Stepwise replacement in a 69-residue minibinder against a bacterial SET domain-containing protein

The target was a SET domain-containing protein from bacteria, and the binder was a minibinder of 69 residues. SET domains are best known as enzymes that transfer methyl groups to lysine.

Target sequence: MRKSKFTPGGFDLAVKKARAGRGLFAQETIPKGVCIIEYVGRTLTAKEEETSRSRYLFEVTKKKTIDGWNKRNTARYINHSCRPNCEIEIRKKRVFVMSKRKIQPGEELGYNYGKSYFDSFLKPIGCRCLKCMPEKEWKKVSAKLKRKKKKA

Starting binder sequence: MSPLERAKERLEREGRSNKAARYGAILVDIAIRRGIEYSEEEAESFYLFALENGRKFAESKDRPVIPPQ

The binder lay across a mixed surface of the target. One part was greasy, centred on the target's Phe121, Leu122 and Ile125. Beside it lay acidic residues, the target's Glu49, Glu50 and Glu59, and basic ones, Arg53, Arg55 and Arg128. A further part was rich in tyrosine, with the target's Tyr39, Tyr56, Tyr111, Tyr113 and Tyr117. In the starting design, binder helix 2 ran over the greasy patch and its charged rim, helix 3 covered the target's Pro124 and Ser120, and the C-terminal tail reached the tyrosines. The structures and the effects on binding were all computed, never measured, and may be mistaken. Each mutant was built on the best design so far and compared with it.

The first mutant carried Arg34Lys, near the end of binder helix 2. Arg34 lay against the target's Ile125 and Arg128, and its side chain hydrogen-bonded to the backbone of the target's Ile125 and Gly126. The predicted effect was negative, and the starting design was kept. Lys34 still lay against both residues but kept only the side-chain bond to Gly126. Lysine has fewer hydrogen-bonding groups than arginine, which may explain the loss.

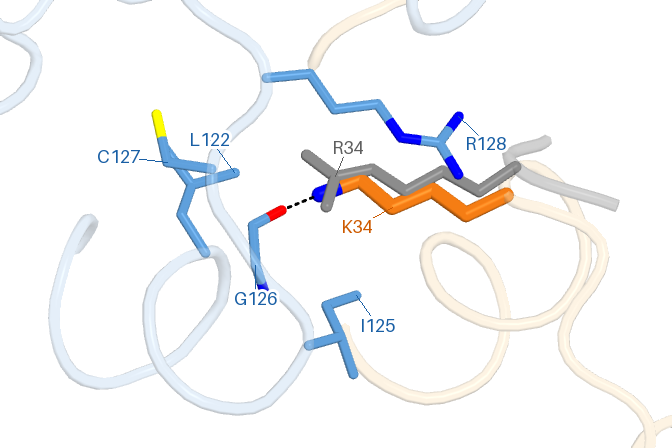
Close-up of Arg34Lys with the old side chain in gray, the new one in orange and the target's residues, including Ile125, Gly126 and Arg128, in blue. In every panel, a dashed line is a polar contact in that particular model; the text follows the consensus of the predictions, so the two can differ.

The next mutant combined Lys19Tyr and Phe57Leu. On helix 2, Lys19 formed a salt bridge with the target's Glu49 and lay against Glu50; on helix 3, Phe57 covered the target's Ser116, Tyr117, Ser120 and Phe121. The pair had a negative predicted effect and was not carried forward. Tyr19 touched only Glu50, and Leu57 only Ser120 and Phe121. The likely reasons are a lost positive charge beside acidic residues and a smaller side chain at 57, though their shares cannot be separated.

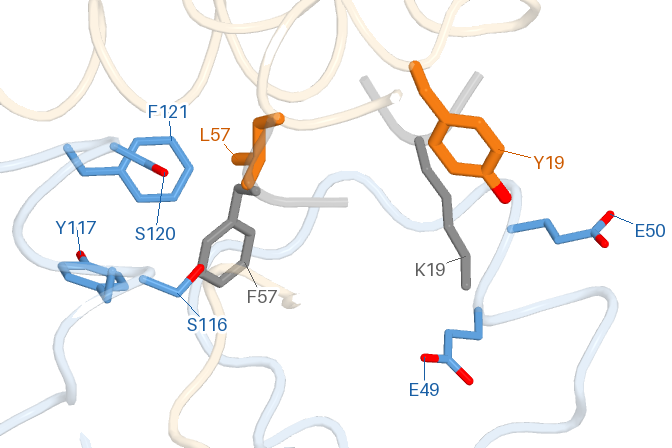
Close-up of Phe57Leu and Lys19Tyr, with the target's Glu49, Glu50, Ser116, Tyr117, Ser120 and Phe121.

Ile30Gln and Asn53His were then tried together. Ile30, in the middle of helix 2, lay against the target's Phe121 and Ile125, while the side chain of Asn53, on helix 3, hydrogen-bonded to the backbone of the target's Ser120. Again the predicted effect was negative, and the best design so far stood. Gln30 kept contact with Ile125 alone, and His53 made only slight contacts, without the hydrogen bond. A polar side chain probably suits this greasy patch poorly, but the histidine may have contributed as much.

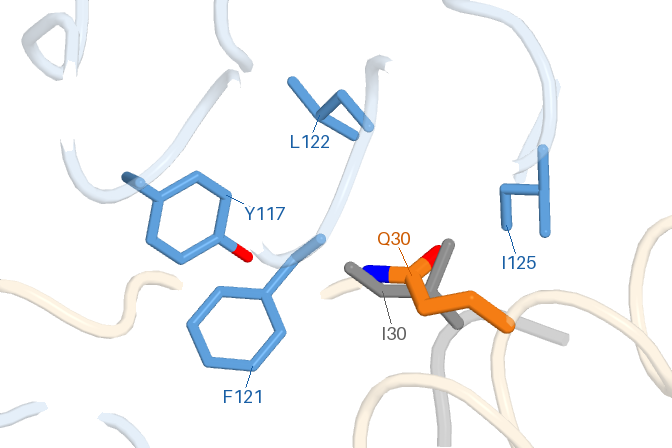
Close-up of Ile30Gln, with the target's Tyr117, Phe121, Leu122 and Ile125.

The fourth mutant held Arg34Ile and Val65Ala. Arg34 made the contacts described above; Val65, in the C-terminal strand, brushed the target's Leu57, Phe58, Tyr113 and Tyr117. The predicted effect was close to neutral, so nothing was carried forward. Ile34 still lay against Ile125 and Arg128 but made no hydrogen bonds, and Ala65 touched the target only lightly. Removing a positive charge from beside the target's Arg128 may have offset the lost bonds.

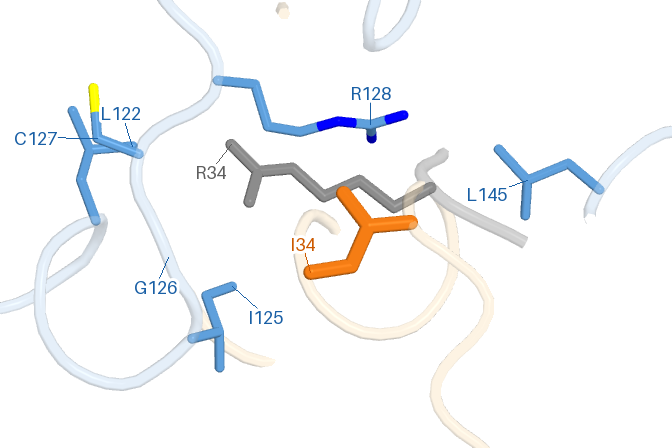
Close-up of Arg34Ile, with the target's Leu122, Ile125, Gly126, Arg128 and Leu145.

Leu27Trp and Arg34Val came next, both on helix 2. Leu27 lay against the target's Phe121 and Ile125, and Arg34 was as before. The predicted effect was strongly negative, and the mutant was dropped. The binder could not be placed on the target with any confidence, so there were no new contacts to read. Tryptophan is much bulkier than leucine and may not have fitted, but the pair leaves this open.

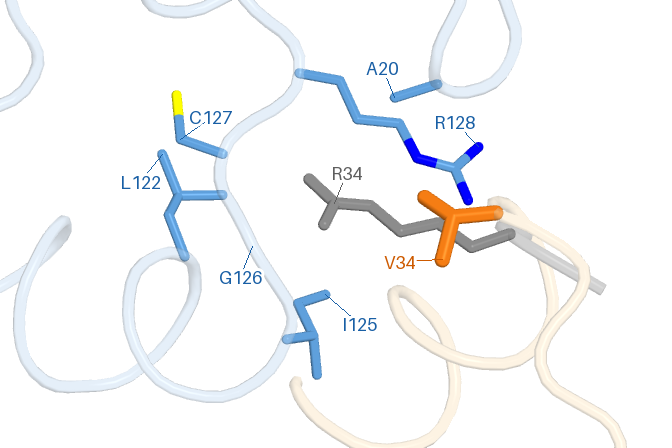
Close-up of Arg34Val, with the target's Ala20, Leu122, Ile125, Gly126 and Arg128.

Another pair, Leu27Ile and Phe46Leu, changed two residues that both met the target's Ile125, Leu27 from helix 2 and Phe46 from helix 3. This pair, too, had a negative predicted effect, and the starting design remained the best. Ile27 kept its contacts with Phe121 and Ile125, whereas Leu46 only grazed Ile125, and the neighbouring binder residue Tyr23 lost its contact with Phe121. The smaller, non-aromatic side chain at 46 is one plausible cause.

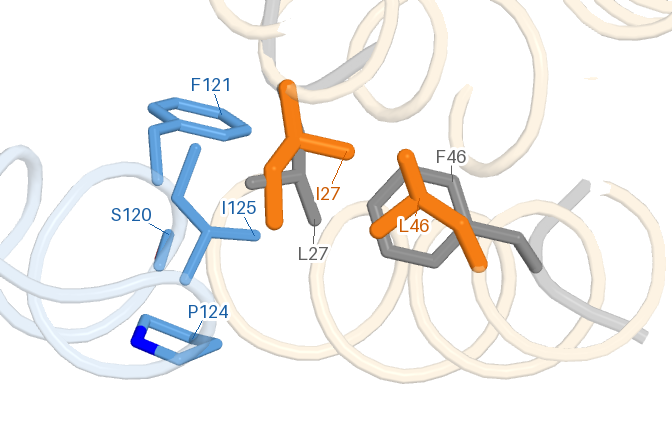
Close-up of Leu27Ile and Phe46Leu, with the target's Ser120, Phe121, Pro124 and Ile125.

Tyr23Ala was tested alone. Tyr23, on helix 2, lay against the target's Phe121. The predicted effect was negative, and the replacement was not kept. Ala23 still reached Phe121, but the neighbouring Arg22 lost its side-chain hydrogen bond to the backbone of the target's Glu49. Alanine offers far less surface than tyrosine, which probably weakened this edge of the helix.

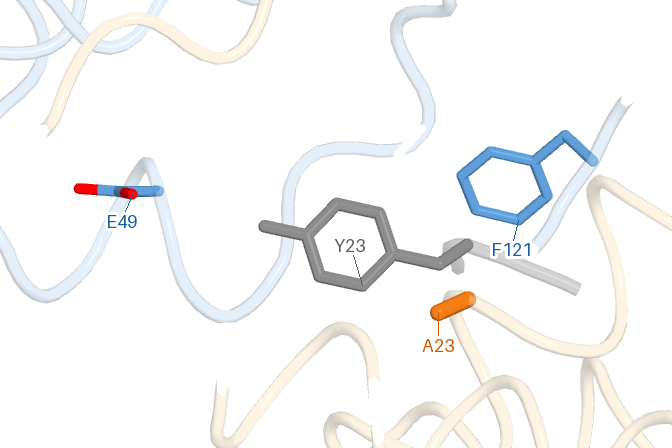
Close-up of Tyr23Ala, with the target's Glu49 and Phe121.

Ile26Met, also single, changed a helix 2 residue that lay against the target's Phe121. Its predicted effect was about neutral, and the best design so far was unchanged. Met26 touched Phe121 as isoleucine had. Both side chains are greasy and similar in size, which fits the result.

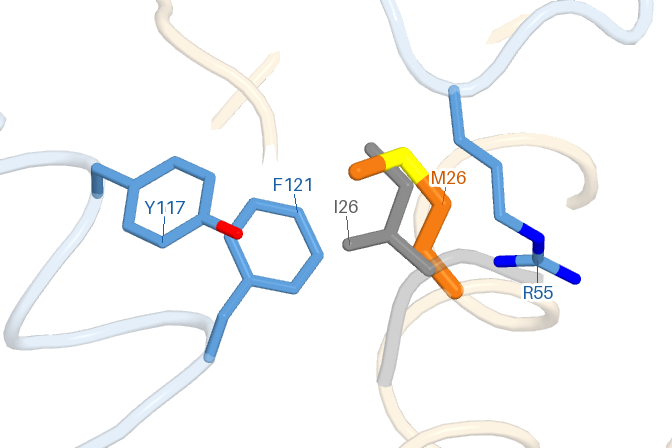
Close-up of Ile26Met, with the target's Arg55, Tyr117 and Phe121.

Attention then moved to the loops flanking the C-terminal strand, with Pro64Arg and Pro68Arg. Pro64 made slight contacts with the target's Phe58, Glu59 and Tyr113, and Pro68 with Arg55, Tyr56, Asn79, Tyr113 and Tyr117. The predicted effect was positive, and both replacements were carried forward. Arg64 lay against Phe58 and Ile90 and hydrogen-bonded to the backbone of Glu59 and Val60; Arg68 lay against Tyr56 and hydrogen-bonded to Asn79 and the backbone of Arg76. Long side chains able to hydrogen-bond probably helped, though neither arginine was tested alone.

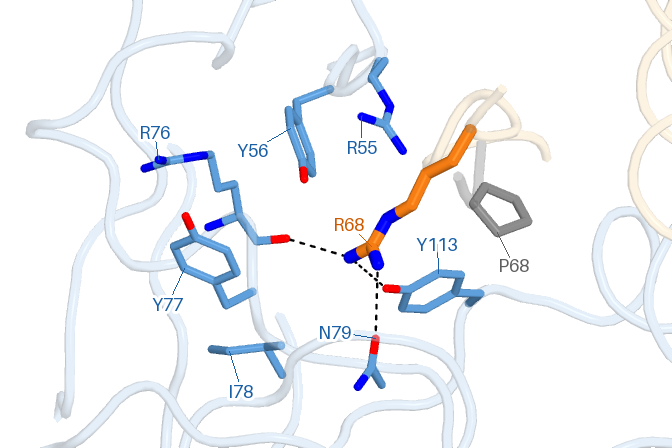
Close-up of Pro68Arg, the old binder laid onto the new pose, with the target's Tyr56, Arg76, Asn79 and Tyr113.

On this new background, Arg34Tyr was joined with Asp62Glu. Arg34 still held the backbone of the target's Ile125 and Gly126 while sitting near the like charge of Arg128; Asp62, in the loop after helix 3, hydrogen-bonded to the target's Ser116. The predicted effect was positive, and both changes were kept. Tyr34 lay against Ala20, Ile125 and Arg128, and its backbone hydrogen-bonded to Arg128, while Glu62 made only slight contacts. An uncharged aromatic ring may suit the place beside Arg128 better than a second positive charge, but the pair was never split.

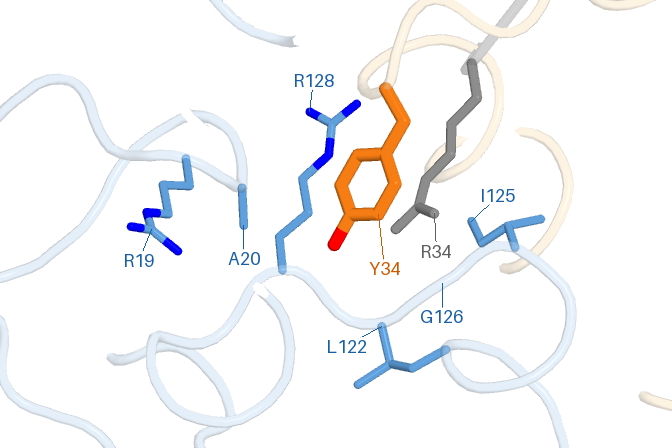
Close-up of Arg34Tyr, with the target's Ala20, Leu122, Ile125, Gly126 and Arg128.

Pro67Leu was a single replacement in the C-terminal strand, where Pro67 made slight contacts with the target's Arg55, Tyr56 and Tyr117. Its predicted effect was positive, and because it stood alone the gain belongs to it. Leu67 lay among Tyr39, Tyr56, Tyr111 and Tyr113, and its backbone hydrogen-bonded to Tyr117. A larger, more flexible greasy side chain probably filled the space between the tyrosines better. The leucine was carried forward.

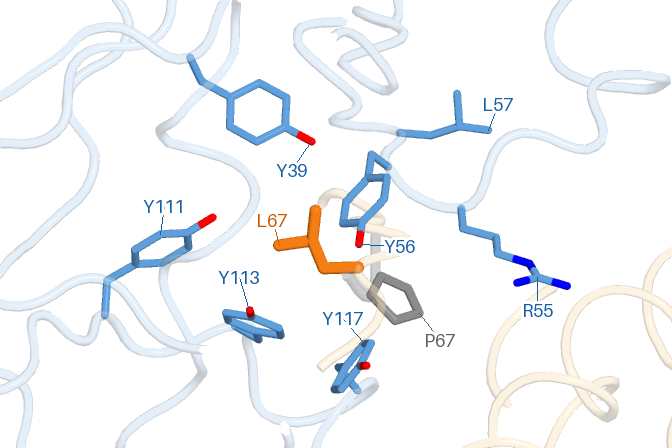
Close-up of Pro67Leu, with the target's Tyr39, Tyr56, Tyr111, Tyr113 and Tyr117.

Lys8Asp and Leu67Phe followed. Lys8, on helix 1, sat near the like charge of the target's Arg55, and Leu67 lay among the tyrosines. The predicted effect was roughly neutral, and the best design so far stayed in place. Asp8 found no steady partner; Phe67 kept all of leucine's contacts except Tyr111. Elsewhere, binder Asp29 gained a salt bridge with Arg55 while Glu12 lost its own, a trade that may account for the small net change.

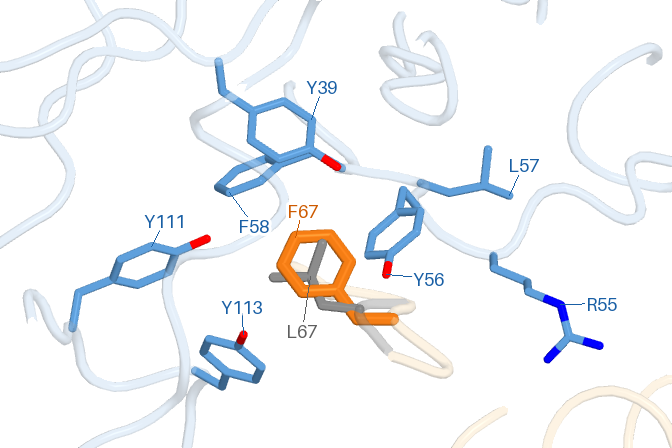
Close-up of Leu67Phe, with the target's Tyr39, Tyr56, Phe58, Tyr111 and Tyr113.

Asn53Leu was paired with Val65Thr. Asn53 lay against the target's Ser120 and hydrogen-bonded to its backbone, and Val65 lay against Phe58 and Tyr113. The predicted effect was strongly negative, and neither was kept. The whole binder shifted on the target; Leu53 met Pro124 instead, and Thr65 made only a backbone hydrogen bond to Ser116. Leucine cannot replace asparagine's hydrogen bond, but the contacts do not show which change moved the binder.

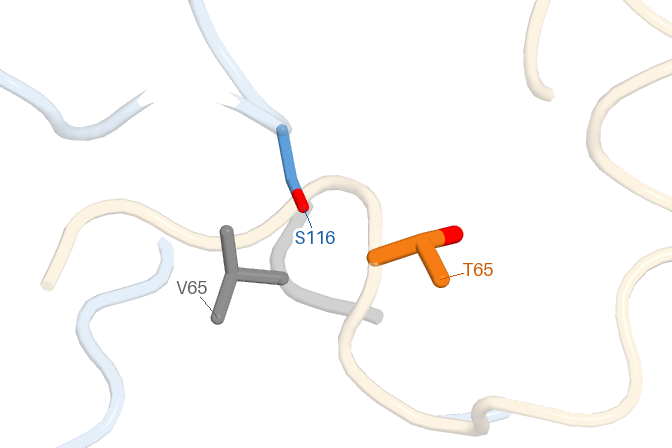
Close-up of Val65Thr, the old binder laid onto the new pose, with the target's Ser116.

Ile30Ala and Arg63Pro were combined next. Ile30 now lay against the target's Leu122 and Ile125; Arg63, in the loop before the C-terminal strand, lay against Phe58, Glu59 and Ile90 and hydrogen-bonded to the backbone of Glu59 and Val60. The predicted effect was strongly negative, and the best design so far was retained. Ala30 and Pro63 made only slight contacts. Both are smaller than what they replaced, and proline also lacks arginine's charge, so either could have done the damage.

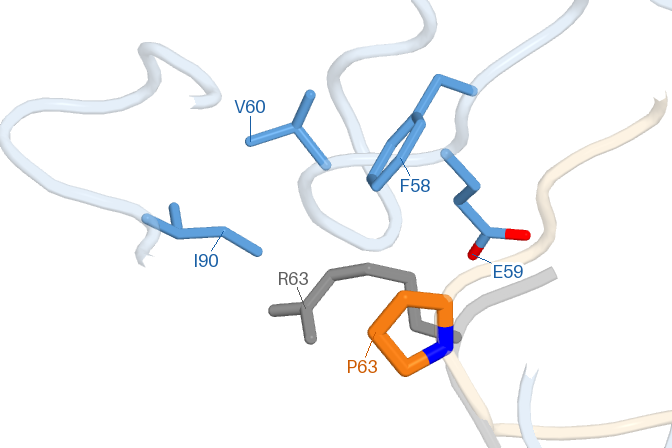
Close-up of Arg63Pro, with the target's Phe58, Glu59, Val60 and Ile90.

Ile30Phe tested the same helix 2 position alone, starting from the contacts with the target's Leu122 and Ile125. Here the predicted effect was strongly negative, and the replacement was rejected. Phe30 lay against Phe121 and Leu122 but lost Ile125, while Arg22 lost its salt bridge and hydrogen bond with Glu49. The ring is probably too bulky here.

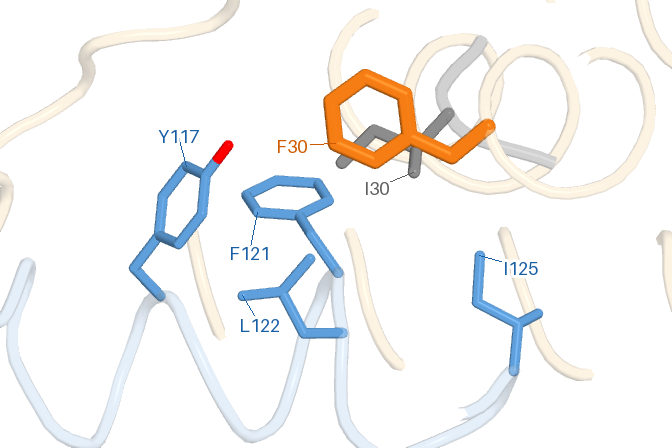
Close-up of Ile30Phe, with the target's Tyr117, Phe121, Leu122 and Ile125.

Arg22Gln and Ile26Leu altered two more helix 2 residues. Arg22 formed a salt bridge with the target's Glu49 and hydrogen-bonded to the backbone of Glu49, Glu50 and Ser52; Ile26 lay against Phe121. The predicted effect was negative, and the pair was left out. Gln22 kept only the bond to Ser52, whereas Leu26 still met Phe121. Losing a positive charge beside acidic residues is the likelier cause, though not an isolated one.

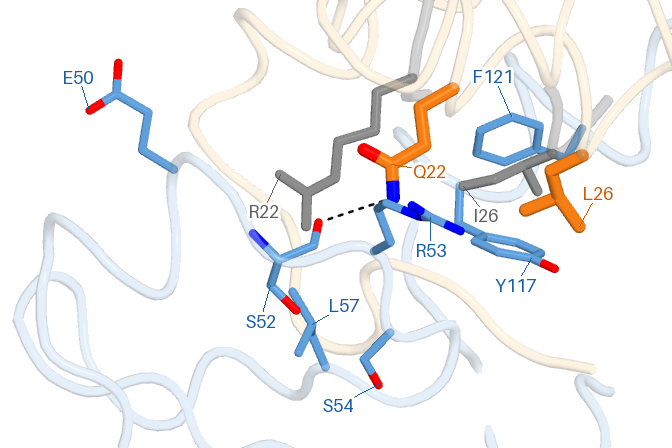
Close-up of Arg22Gln and Ile26Leu, with the target's Glu50, Ser52, Arg53, Tyr117 and Phe121.

Arg63Gln and Gln69Gly changed the loop before the C-terminal strand and the last residue of the chain. Arg63 made the contacts given earlier, and Gln69 lay against the target's Ala20 and Asn79. The predicted effect was negative, so both original residues stayed. Gln63 barely reached Glu59, and Gly69 made only slight contacts. The shorter, uncharged glutamine and the missing side chain at 69 may each have cost something.

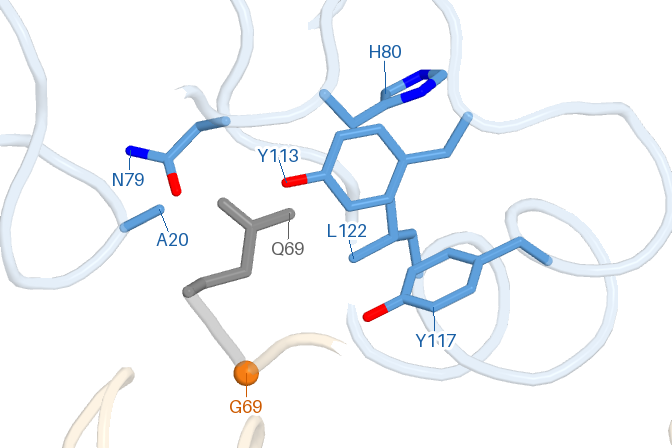
Close-up of Gln69Gly, with the target's Ala20, Asn79, His80, Tyr113 and Tyr117.

The last mutant joined Glu12Asp and Ala31Leu. Glu12, on helix 1, formed a salt bridge with the target's Arg55, and Ala31, on helix 2, lay against Ile125. The predicted effect was negative, and neither was kept. Both new residues held the old contacts, but Ile36 and Phe46 lost theirs with Ile125, and Asn53 lost its hydrogen bond to Ser120. The larger leucine may have crowded its neighbours; the contacts do not settle it.

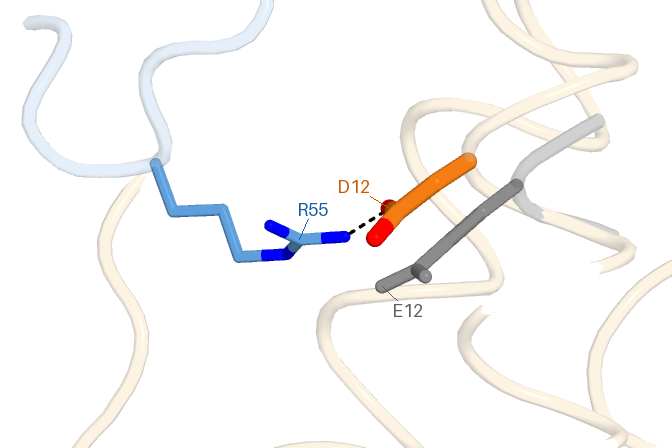
Close-up of Glu12Asp, with the target's Arg55.

The best design overall was therefore the one with Arg34Tyr, Asp62Glu, Pro64Arg, Pro67Leu and Pro68Arg, and its predicted improvement over the starting design was large.

Final binder sequence: MSPLERAKERLEREGRSNKAARYGAILVDIAIRYGIEYSEEEAESFYLFALENGRKFAESKERRVILRQ

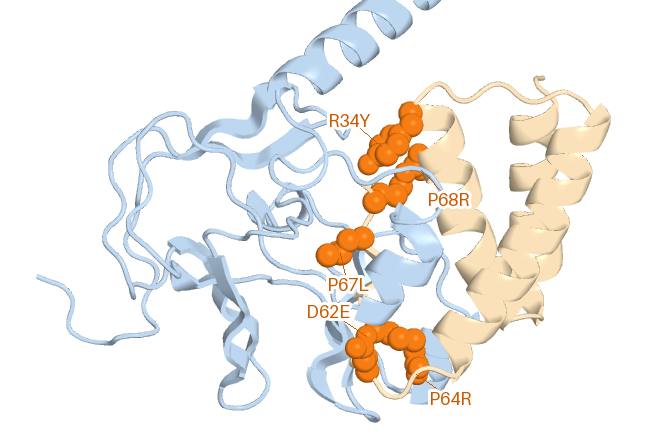
The whole final complex, with the target in pale blue, the binder in pale orange and the side chains that differ from the start as orange spheres.

Taken together, the predictions favor a binder whose helix 2 sets greasy side chains on the target's Phe121, Leu122 and Ile125. Position 30 favored isoleucine: phenylalanine alone was strongly negative, and glutamine and alanine also lost, each with a partner. Leucine was the best residue tried at 27, position 26 accepted methionine, and position 23 favored tyrosine over alanine. At 34, tyrosine appeared in a gain, isoleucine in a neutral pair, and lysine alone lost to arginine. Beside the target's Glu49, Glu50 and Glu59, positive side chains at 19, 22 and 63 seemed worth keeping, though every test there was paired. Asparagine at 53, which reaches the backbone of the target's Ser120, was likewise favored over histidine and leucine. In the C-terminal tail, leucine at 67 was the clearest gain, with phenylalanine about as good in a pair, and arginines at 64 and 68 helped as a pair. The predictions advise against proline at 67 and, less certainly, at 63, 64 and 68, against bulk or polarity at position 30, and against giving up positive charge beside the acidic residues.